# Shaping a nanobody against Imm1

A tyrosine sits on a loop of the bacterial immunity protein Imm1, flanked by an aspartate and a glutamate. It belongs to a site that mixes acidic side chains with nonpolar patches, and our binder is a nanobody modelled against that surface.

The target sequence: MSQPWVILTRRYGGDTRSPSVAQLAEAVAELYHEILPGMTENDYAEHGAASLCHGFDDGPMYVLEVDRLREVTWEEWGDQDYEQELAPPRRMREVTEDQALRLWSWLAEGQIDRVRSLPWE

The starting nanobody: QVQLVESGGGLVQAGGSLRLSCAASGNIYNIRRMGWYRQTPGSQRELVATIHAANGFSAGNTNYVDSVKGRFTISGDNAKNTVYLQMSSLKPEDTAVYYCNLKTIDKSSRFRYDYWGQGTQVTVSS

Predicted starting complex, target first:
Amino acid sequence: MSQPWVILTRRYGGDTRSPSVAQLAEAVAELYHEILPGMTENDYAEHGAASLCHGFDDGPMYVLEVDRLREVTWEEWGDQDYEQELAPPRRMREVTEDQALRLWSWLAEGQIDRVRSLPWE
Amino acid sequence: QVQLVESGGGLVQAGGSLRLSCAASGNIYNIRRMGWYRQTPGSQRELVATIHAANGFSAGNTNYVDSVKGRFTISGDNAKNTVYLQMSSLKPEDTAVYYCNLKTIDKSSRFRYDYWGQGTQVTVSS
């Protein structure tokens, strides 16, 4: 049986394996609210998203991308190399901070079917 | 570095048509999605249409905001890293700056990038 793994990749990089709920909350908050000294408008535009991956060695990988435009994208992959798409990507718009954190928390806990069954567009 | 070059905007009467083009060039990682957003003053950019690039662009991998379904068609040419937006039956409420978006991923680092064009104005007069 393939072992599951969970990786959070924040908007400016840096992977956090098995992130805590607090780390997920911090990453959503920085997407929605952060203004950093020295950042240009282009820096915000280019680095506007973070992702949480729940994957299995040699098996499927499920991804939730959250961005500063409050869009969430649900992706299902048959591999860890983004080669085999299992389903077309699904989107949710106008996602609140609390909703984004809830989605990431469900994915981190491995609740794949719950996330998949949401009213995606 | 990546550059997106948009073209095809302009002034058109209600009911008319326009075709937008966006070509991506530069040191591009793996393309995951291209798309079009639009923005009016005082509002956040909104998604208009996207096309997912996995295994090449196809009509089955498109998504549209409800307000443009049946009127707009997104298509792409993966070999040229280019996306198109055919706009038909244009309405005054379609007036906006239209931005091309390119989403890529560095597979080794899992880092995701967003690239944006400079925008092209579409103005639909009544």
């Amino acid at each position: 049986m393939s072992q599951p793994w969970v990786i959070l990749t924040r908007r400016y990089g840096g992977d956090t394996r098995s992130p805590s709920v607090a780390q997920l909350a911090e990453a959503v908050a920085e997407l929605y609210h952060e203004i950093l000294p020295g950042m240009t408008e282009n820096d915000y535009a280019e680095h506007g998203a973070a992702s949480l991956c729940h994957g299995f060695d040699d098996g499927p990988m499920y991804v939730l991308e959250v961005d500063r435009l409050r869009e969430v994208t649900w992706e299902e992959w048959g591999d860890q190399d983004y080669e085999q798409e299992l389903a077309p990507p699904r989107r949710m718009r106008e996602v609140t901070e609390d909703q984004a954190l809830r989605l990431w928390s469900w994915l981190a806990e491995g609740q794949i079917d719950r996330v998949r069954s949401l009213p995606w567009e | 570095q990546v550059q997106l070059v948009e073209s095809g905007g302009g002034l058109v009467q209600a009911g008319g048509s326009l075709r937008l083009s966006c070509a991506a060039s530069g040191n591009i990682y793996n393309i995951r999605r291209m798309g079009w957003y639009r923005q009016t003053p005082g509002s956040q950019r909104e998604l208009v249409a996207t096309i997912h690039a996995a295994n090449g662009f196809s009509a089955g991998n498109t998504n549209y905001v409800d307000s443009v379904k049946g009127r707009f068609t997104i298509s792409g040419d993966n070999a040229k890293n280019t996306v198109y937006l055919q706009m038909s039956s244009l309405k005054p409420e379609d007036t906006a700056v239209y931005y091309c978006n390119l989403k890529t991923i560095d597979k080794s680092s899992r880092f995701r990038y967003d690239y944006w064009g400079q925008g092209t104005q579409v103005t639909v007069s009544s």

Numbering runs sequentially along each chain, without an antibody scheme. Initially, the nanobody's CDR3 loop meets that tyrosine, Tyr82, along with target Glu46 and Glu65, while CDR1 touches Trp77 and CDR2 reaches Pro89. All structures and outcomes here come from computed predictions rather than measurements. Each variant is built on the current lead, beginning with the starting nanobody.

1. Should S109G+Y113H go into the affinity-maturation round? No; it is predicted to undermine binding severely. In CDR3, Ser109 only grazes target Asp15, and Tyr113 only grazes target Glu46, yet the variant has no reliable placement on Imm1. Such light contacts do not explain the loss, though glycine may make the loop too flexible.

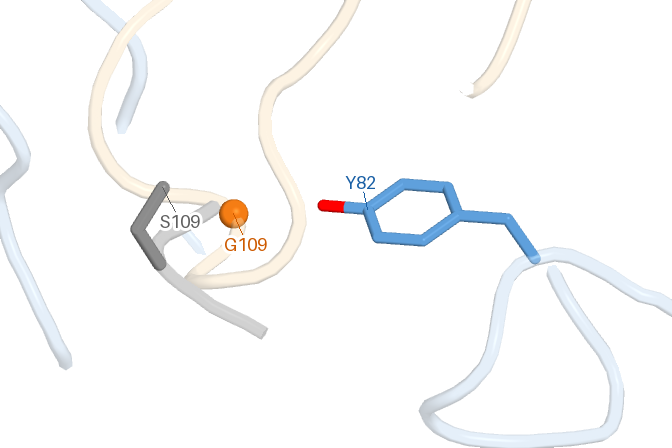
S109G near target Tyr82, overlaid on the earlier pose, with the old side chain gray, the new residue orange and the target blue. Each close-up shows one of several predicted models, with close polar atoms joined by dashes; only those that persist from model to model count as bonds in the text.

2. Is the D114M variant a weaker or stronger partner for the target? Stronger, the prediction suggests, and it becomes the current lead. Binder position 114 keeps its backbone hydrogen bond to target Glu46, and methionine adds packing against Gly48 and Asp67. A long, neutral chain probably suits these acidic surroundings better than aspartate does.

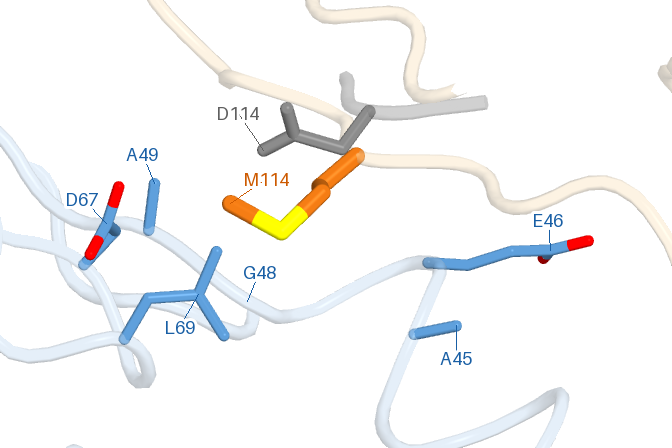
D114M among target Glu46, Gly48, Asp67 and Leu69.

3. Could I105L+R110K give the binder a tighter hold? No, the expected hold is far looser. In the current lead, Ile105 rests against target Tyr82, and Arg110 against target Ile7 and Thr9. Both replacements preserve chemical class, yet no dependable complex emerges, suggesting that shape matters at one or both positions.

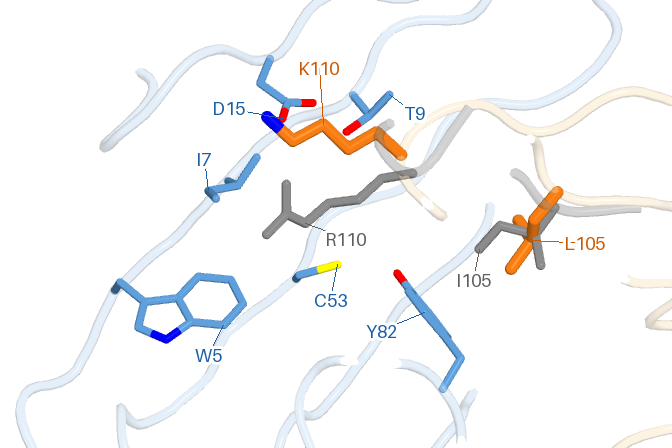
I105L+R110K overlaid on the earlier pose, with target Ile7, Thr9, Asp15 and Tyr82.

4. Can I105P+R110E be regarded as beneficial for engaging the target? No, it is computed to be highly detrimental. The same CDR3 contacts are at stake, and again the binder's position becomes uncertain. Proline may distort the loop and glutamate may be repelled by target Asp15, but their effects cannot be separated.

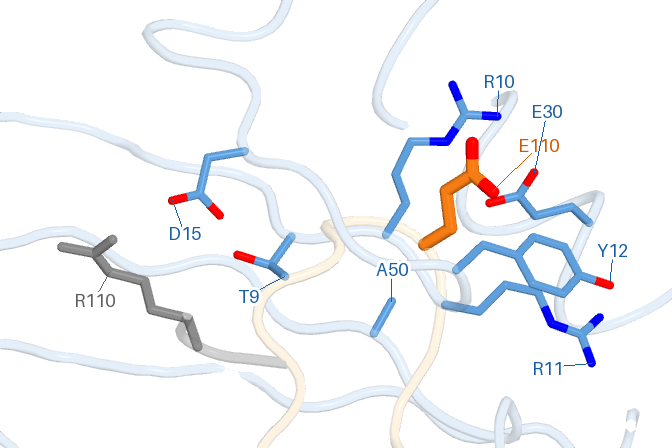
R110E overlaid on the earlier pose, near target Thr9, Arg11 and Asp15.

5. Should H52F+S109T be avoided? No, it greatly boosts predicted binding, and both replacements join the current lead. In CDR2, His52 leans on target Pro89, whereas Phe52 spans Pro89 and Thr73. Binder Thr109, like the serine before it, merely brushes target Thr9 and Asp15. Elsewhere, binder Arg32 gains packing with target Trp77 and a salt bridge to Glu85. The nonpolar ring is the likelier contributor, although it is not tested alone here.

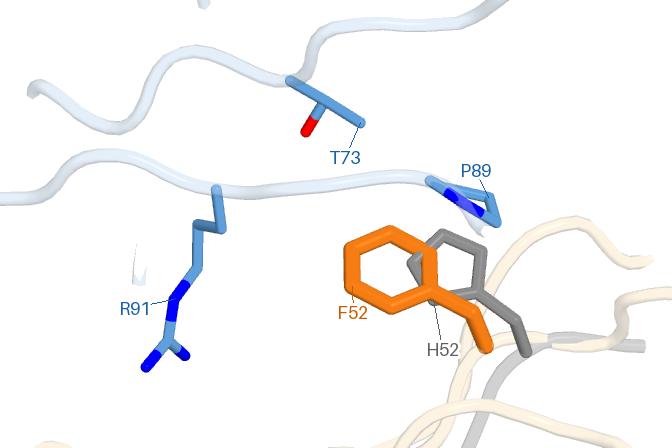
H52F beside target Thr73, Pro89 and Arg91.

6. Is binding impaired by F52I? Yes, heavily, according to the model. Ile52 still meets target Pro89 but misses Thr73, and binder Arg32 loses its salt bridge to target Glu75. Being hydrophobic is apparently not enough: a branched chain lacks the reach and flat face of phenylalanine.

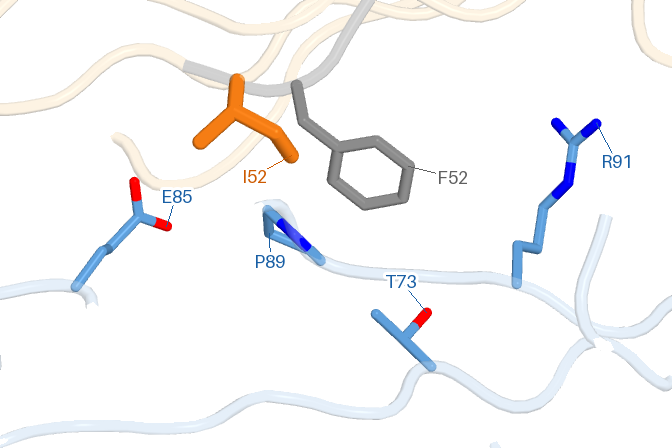
F52I with target Thr73, Glu85, Pro89 and Arg91.

7. Should F111L+Y115L go into the affinity-maturation round? It is optional; predicted binding is about the same, and the current lead stays. Binder Phe111 lies against target Thr9 and Gly13, a stretch that leucine only skims. Leu115 takes over tyrosine's contact with target Glu46. Neither CDR3 ring seems essential.

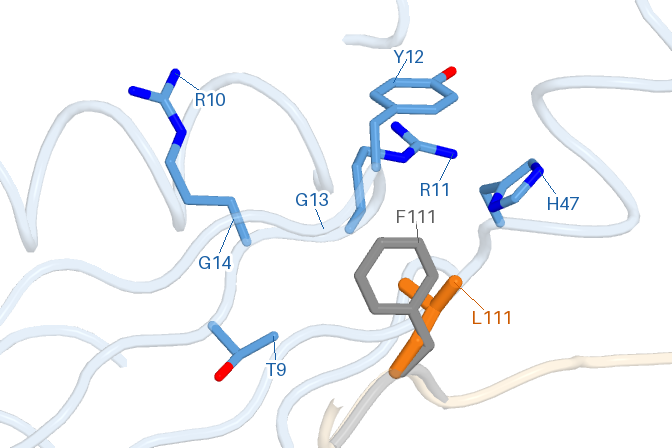
F111L along target Thr9 through Gly14, with His47.

8. Is the R32H+M114A variant a weaker or stronger partner? Weaker, by prediction. Binder Arg32 forms salt bridges with target Glu75 and Glu85 and lies against Trp77, while histidine offers just a hydrogen bond to Glu75. Ala114 retains the backbone bond to target Glu46 but gives up methionine's packing on Asp67 and Leu69. Either shortening could be responsible.

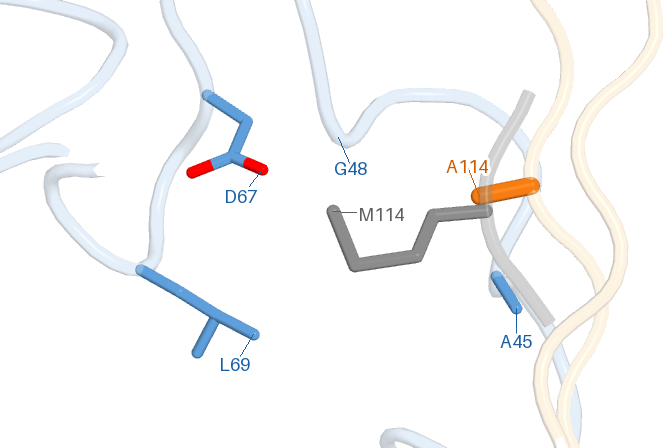
M114A near target Ala45, Gly48, Asp67 and Leu69.

9. Could I105N tighten the binder's hold? No, the modelled hold is much looser. Asparagine still touches target Tyr82, but a polar amide is probably a poorer companion for that ring than isoleucine's hydrocarbon. Farther away, binder Arg32 loses its salt bridge to target Glu85, and binder Thr50 its hydrogen bond to target Arg91.

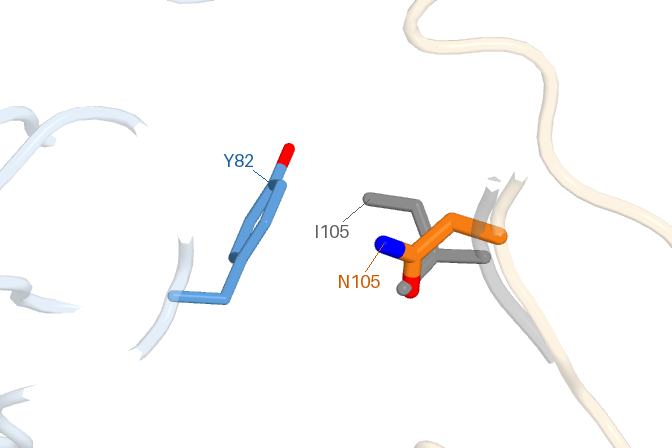
I105N next to target Tyr82.

10. Can A53Y+F111I be regarded as beneficial? Yes, it improves predicted engagement and becomes the current lead. In CDR2, Ala53 has no consistent partner, and tyrosine only just reaches target Glu85. Binder position 111 shifts its packing from target Thr9 and Gly13 to Tyr12 and Gly13, while binder Tyr113 settles against target His47. CDR3 may sit more snugly, but neither replacement can claim the gain alone.

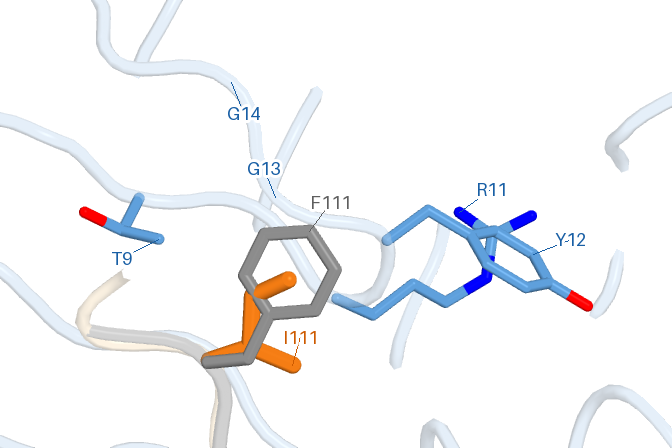
F111I beside target Thr9, Tyr12 and Gly13.

11. Should F52P be avoided? Yes, computed binding drops sharply. Proline gives up the packing on target Thr73 and Pro89 for a glancing contact with Glu85, and binder Arg33 and Thr50 lose their respective bonds to target Glu71 and Arg91. Besides removing the aromatic ring, proline may bend CDR2.

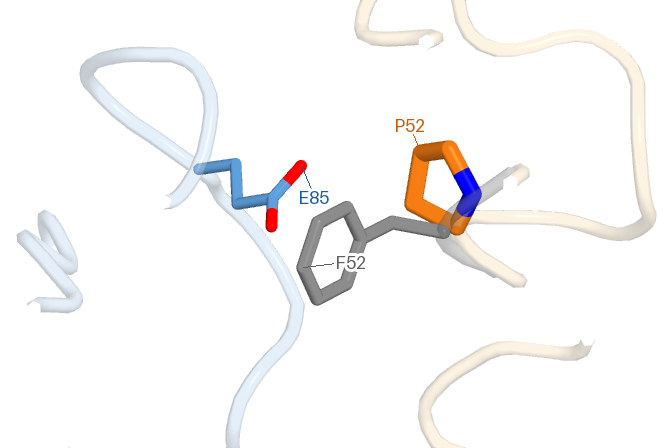
F52P near target Glu85, with the old binder overlaid on the new pose.

12. Is binding impaired by M114K? Yes, the prediction is a severe impairment. Binder Met114 fits against target Asp67 and Leu69, whereas the lysine variant finds no trustworthy arrangement. A positive charge looks attractive beside an aspartate, but this spot may favor nonpolar packing over either charge.

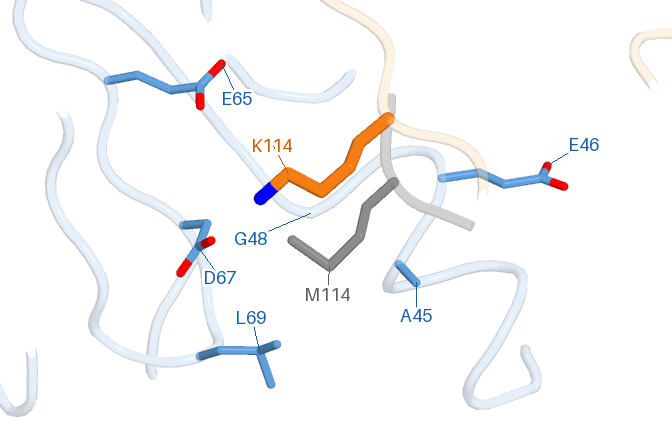
M114K with target Glu46, Glu65, Asp67 and Leu69.

13. Should F52Y+M114Q go into the affinity-maturation round? No; it is expected to undermine binding. Tyr52 keeps contact with target Pro89 but loses Thr73. Gln114 preserves the backbone bond to target Glu46 and trades packing on Asp67 and Leu69 for a hydrogen bond to Asp67. Added polarity seems unwelcome at one position or both.

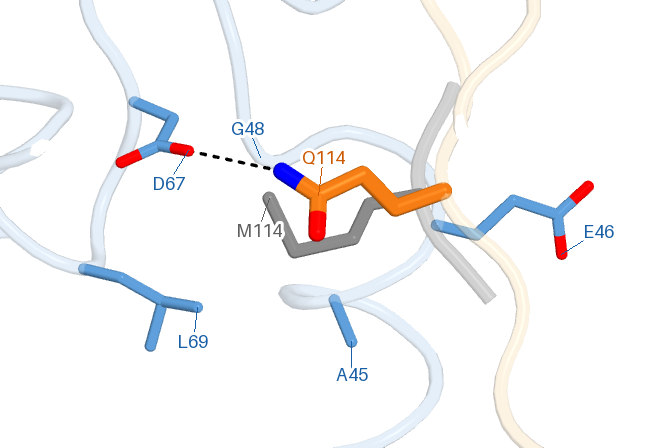
M114Q among target Glu46, Gly48, Asp67 and Leu69.

14. Is the I111T variant a weaker or stronger partner? Apparently neither, in the model, so the current lead keeps isoleucine. Packing on target Tyr12 and Gly13 fades to a light touch on Thr9 and Gly13. As with leucine earlier, close contact here seems dispensable.

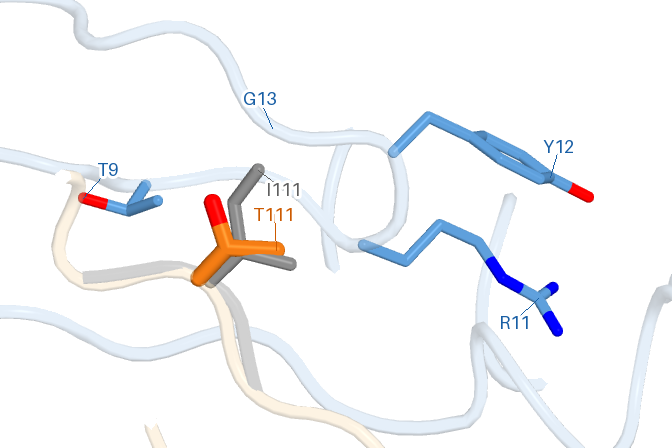
I111T near target Thr9, Arg11, Tyr12 and Gly13.

15. Could R112L give the binder a tighter hold? No, a looser one is predicted. In CDR3, Arg112 lies against target Ser51 and Glu65 and forms salt bridges with Glu65 and Glu75. Leucine contacts Ala49, Ala50 and Glu65 but cannot pair with the acids, which probably explains the decline.

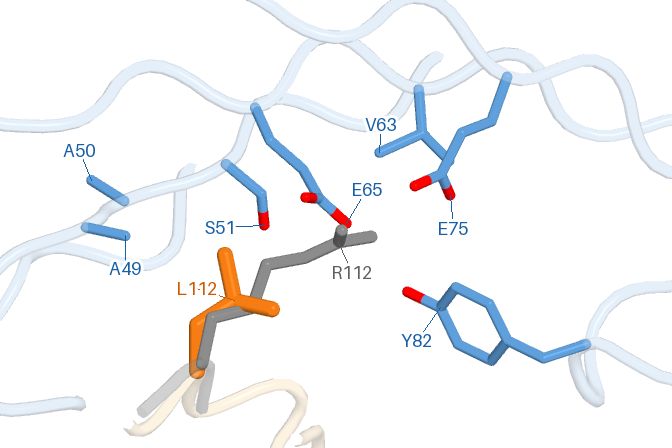
R112L with target Ala49, Ala50, Ser51, Glu65 and Glu75.

16. Can R32Y+R112Y be regarded as beneficial? No, it is strongly detrimental to modelled binding. Both tyrosines hydrogen-bond to target Glu75, and Tyr112 packs against Ala49, Ser51 and Glu65, but the arginines' salt bridges to Glu65, Glu75 and Glu85 disappear. Neutral hydroxyls seem poor substitutes for positive charge on this acidic patch.

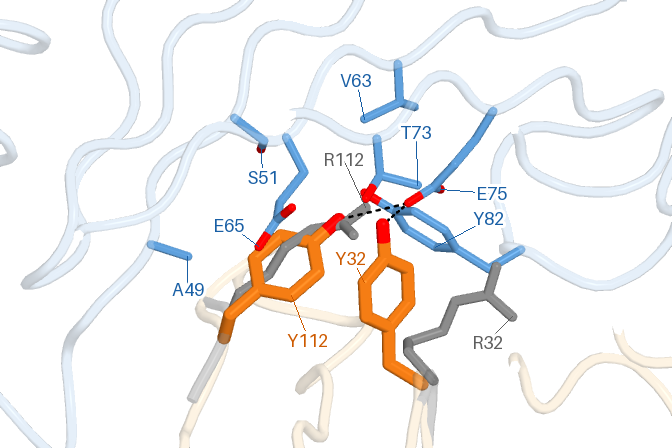
R32Y+R112Y with target Ala49, Ser51, Glu65 and Glu75.

The best design overall carries H52F+A53Y+S109T+F111I+D114M. It is predicted to bind far better than the starting nanobody, with a confidently modelled interface.

Its sequence: QVQLVESGGGLVQAGGSLRLSCAASGNIYNIRRMGWYRQTPGSQRELVATIFYANGFSAGNTNYVDSVKGRFTISGDNAKNTVYLQMSSLKPEDTAVYYCNLKTIDKSTRIRYMYWGQGTQVTVSS

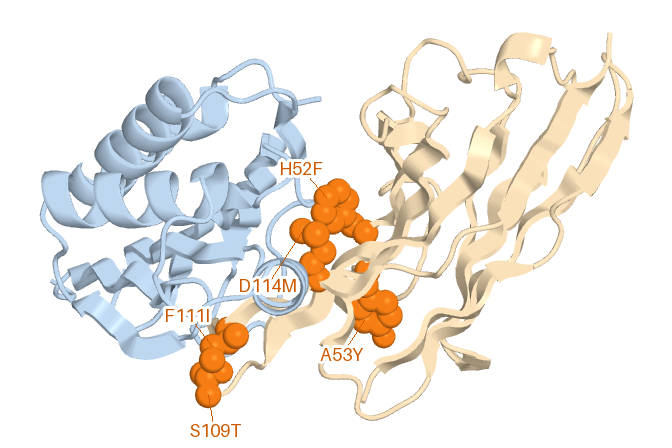
The final complex, with Imm1 pale blue, the nanobody pale orange and the side chains changed from the start as orange spheres.

What does Imm1 want from a binder? The predictions favor well-fitted nonpolar side chains: Phe52 across target Thr73 and Pro89, Ile105 against target Tyr82, and Met114 over target Asp67 and Leu69, with its backbone bonded to Glu46. They also favor long, positive side chains facing the target's glutamates: Arg112 for Glu65 and Glu75, and probably Arg32, changed only in combination, for Glu75 and Glu85.

Binder position 111 appears forgiving, and 115 seems to accept leucine. The predictions argue against isoleucine or proline at 52, asparagine at 105, a charge at 114 and a neutral residue at 112. Paired replacements also suggest caution about changing Arg110, which finally pairs with target Asp15, or combining glycine at 109 with histidine at 113.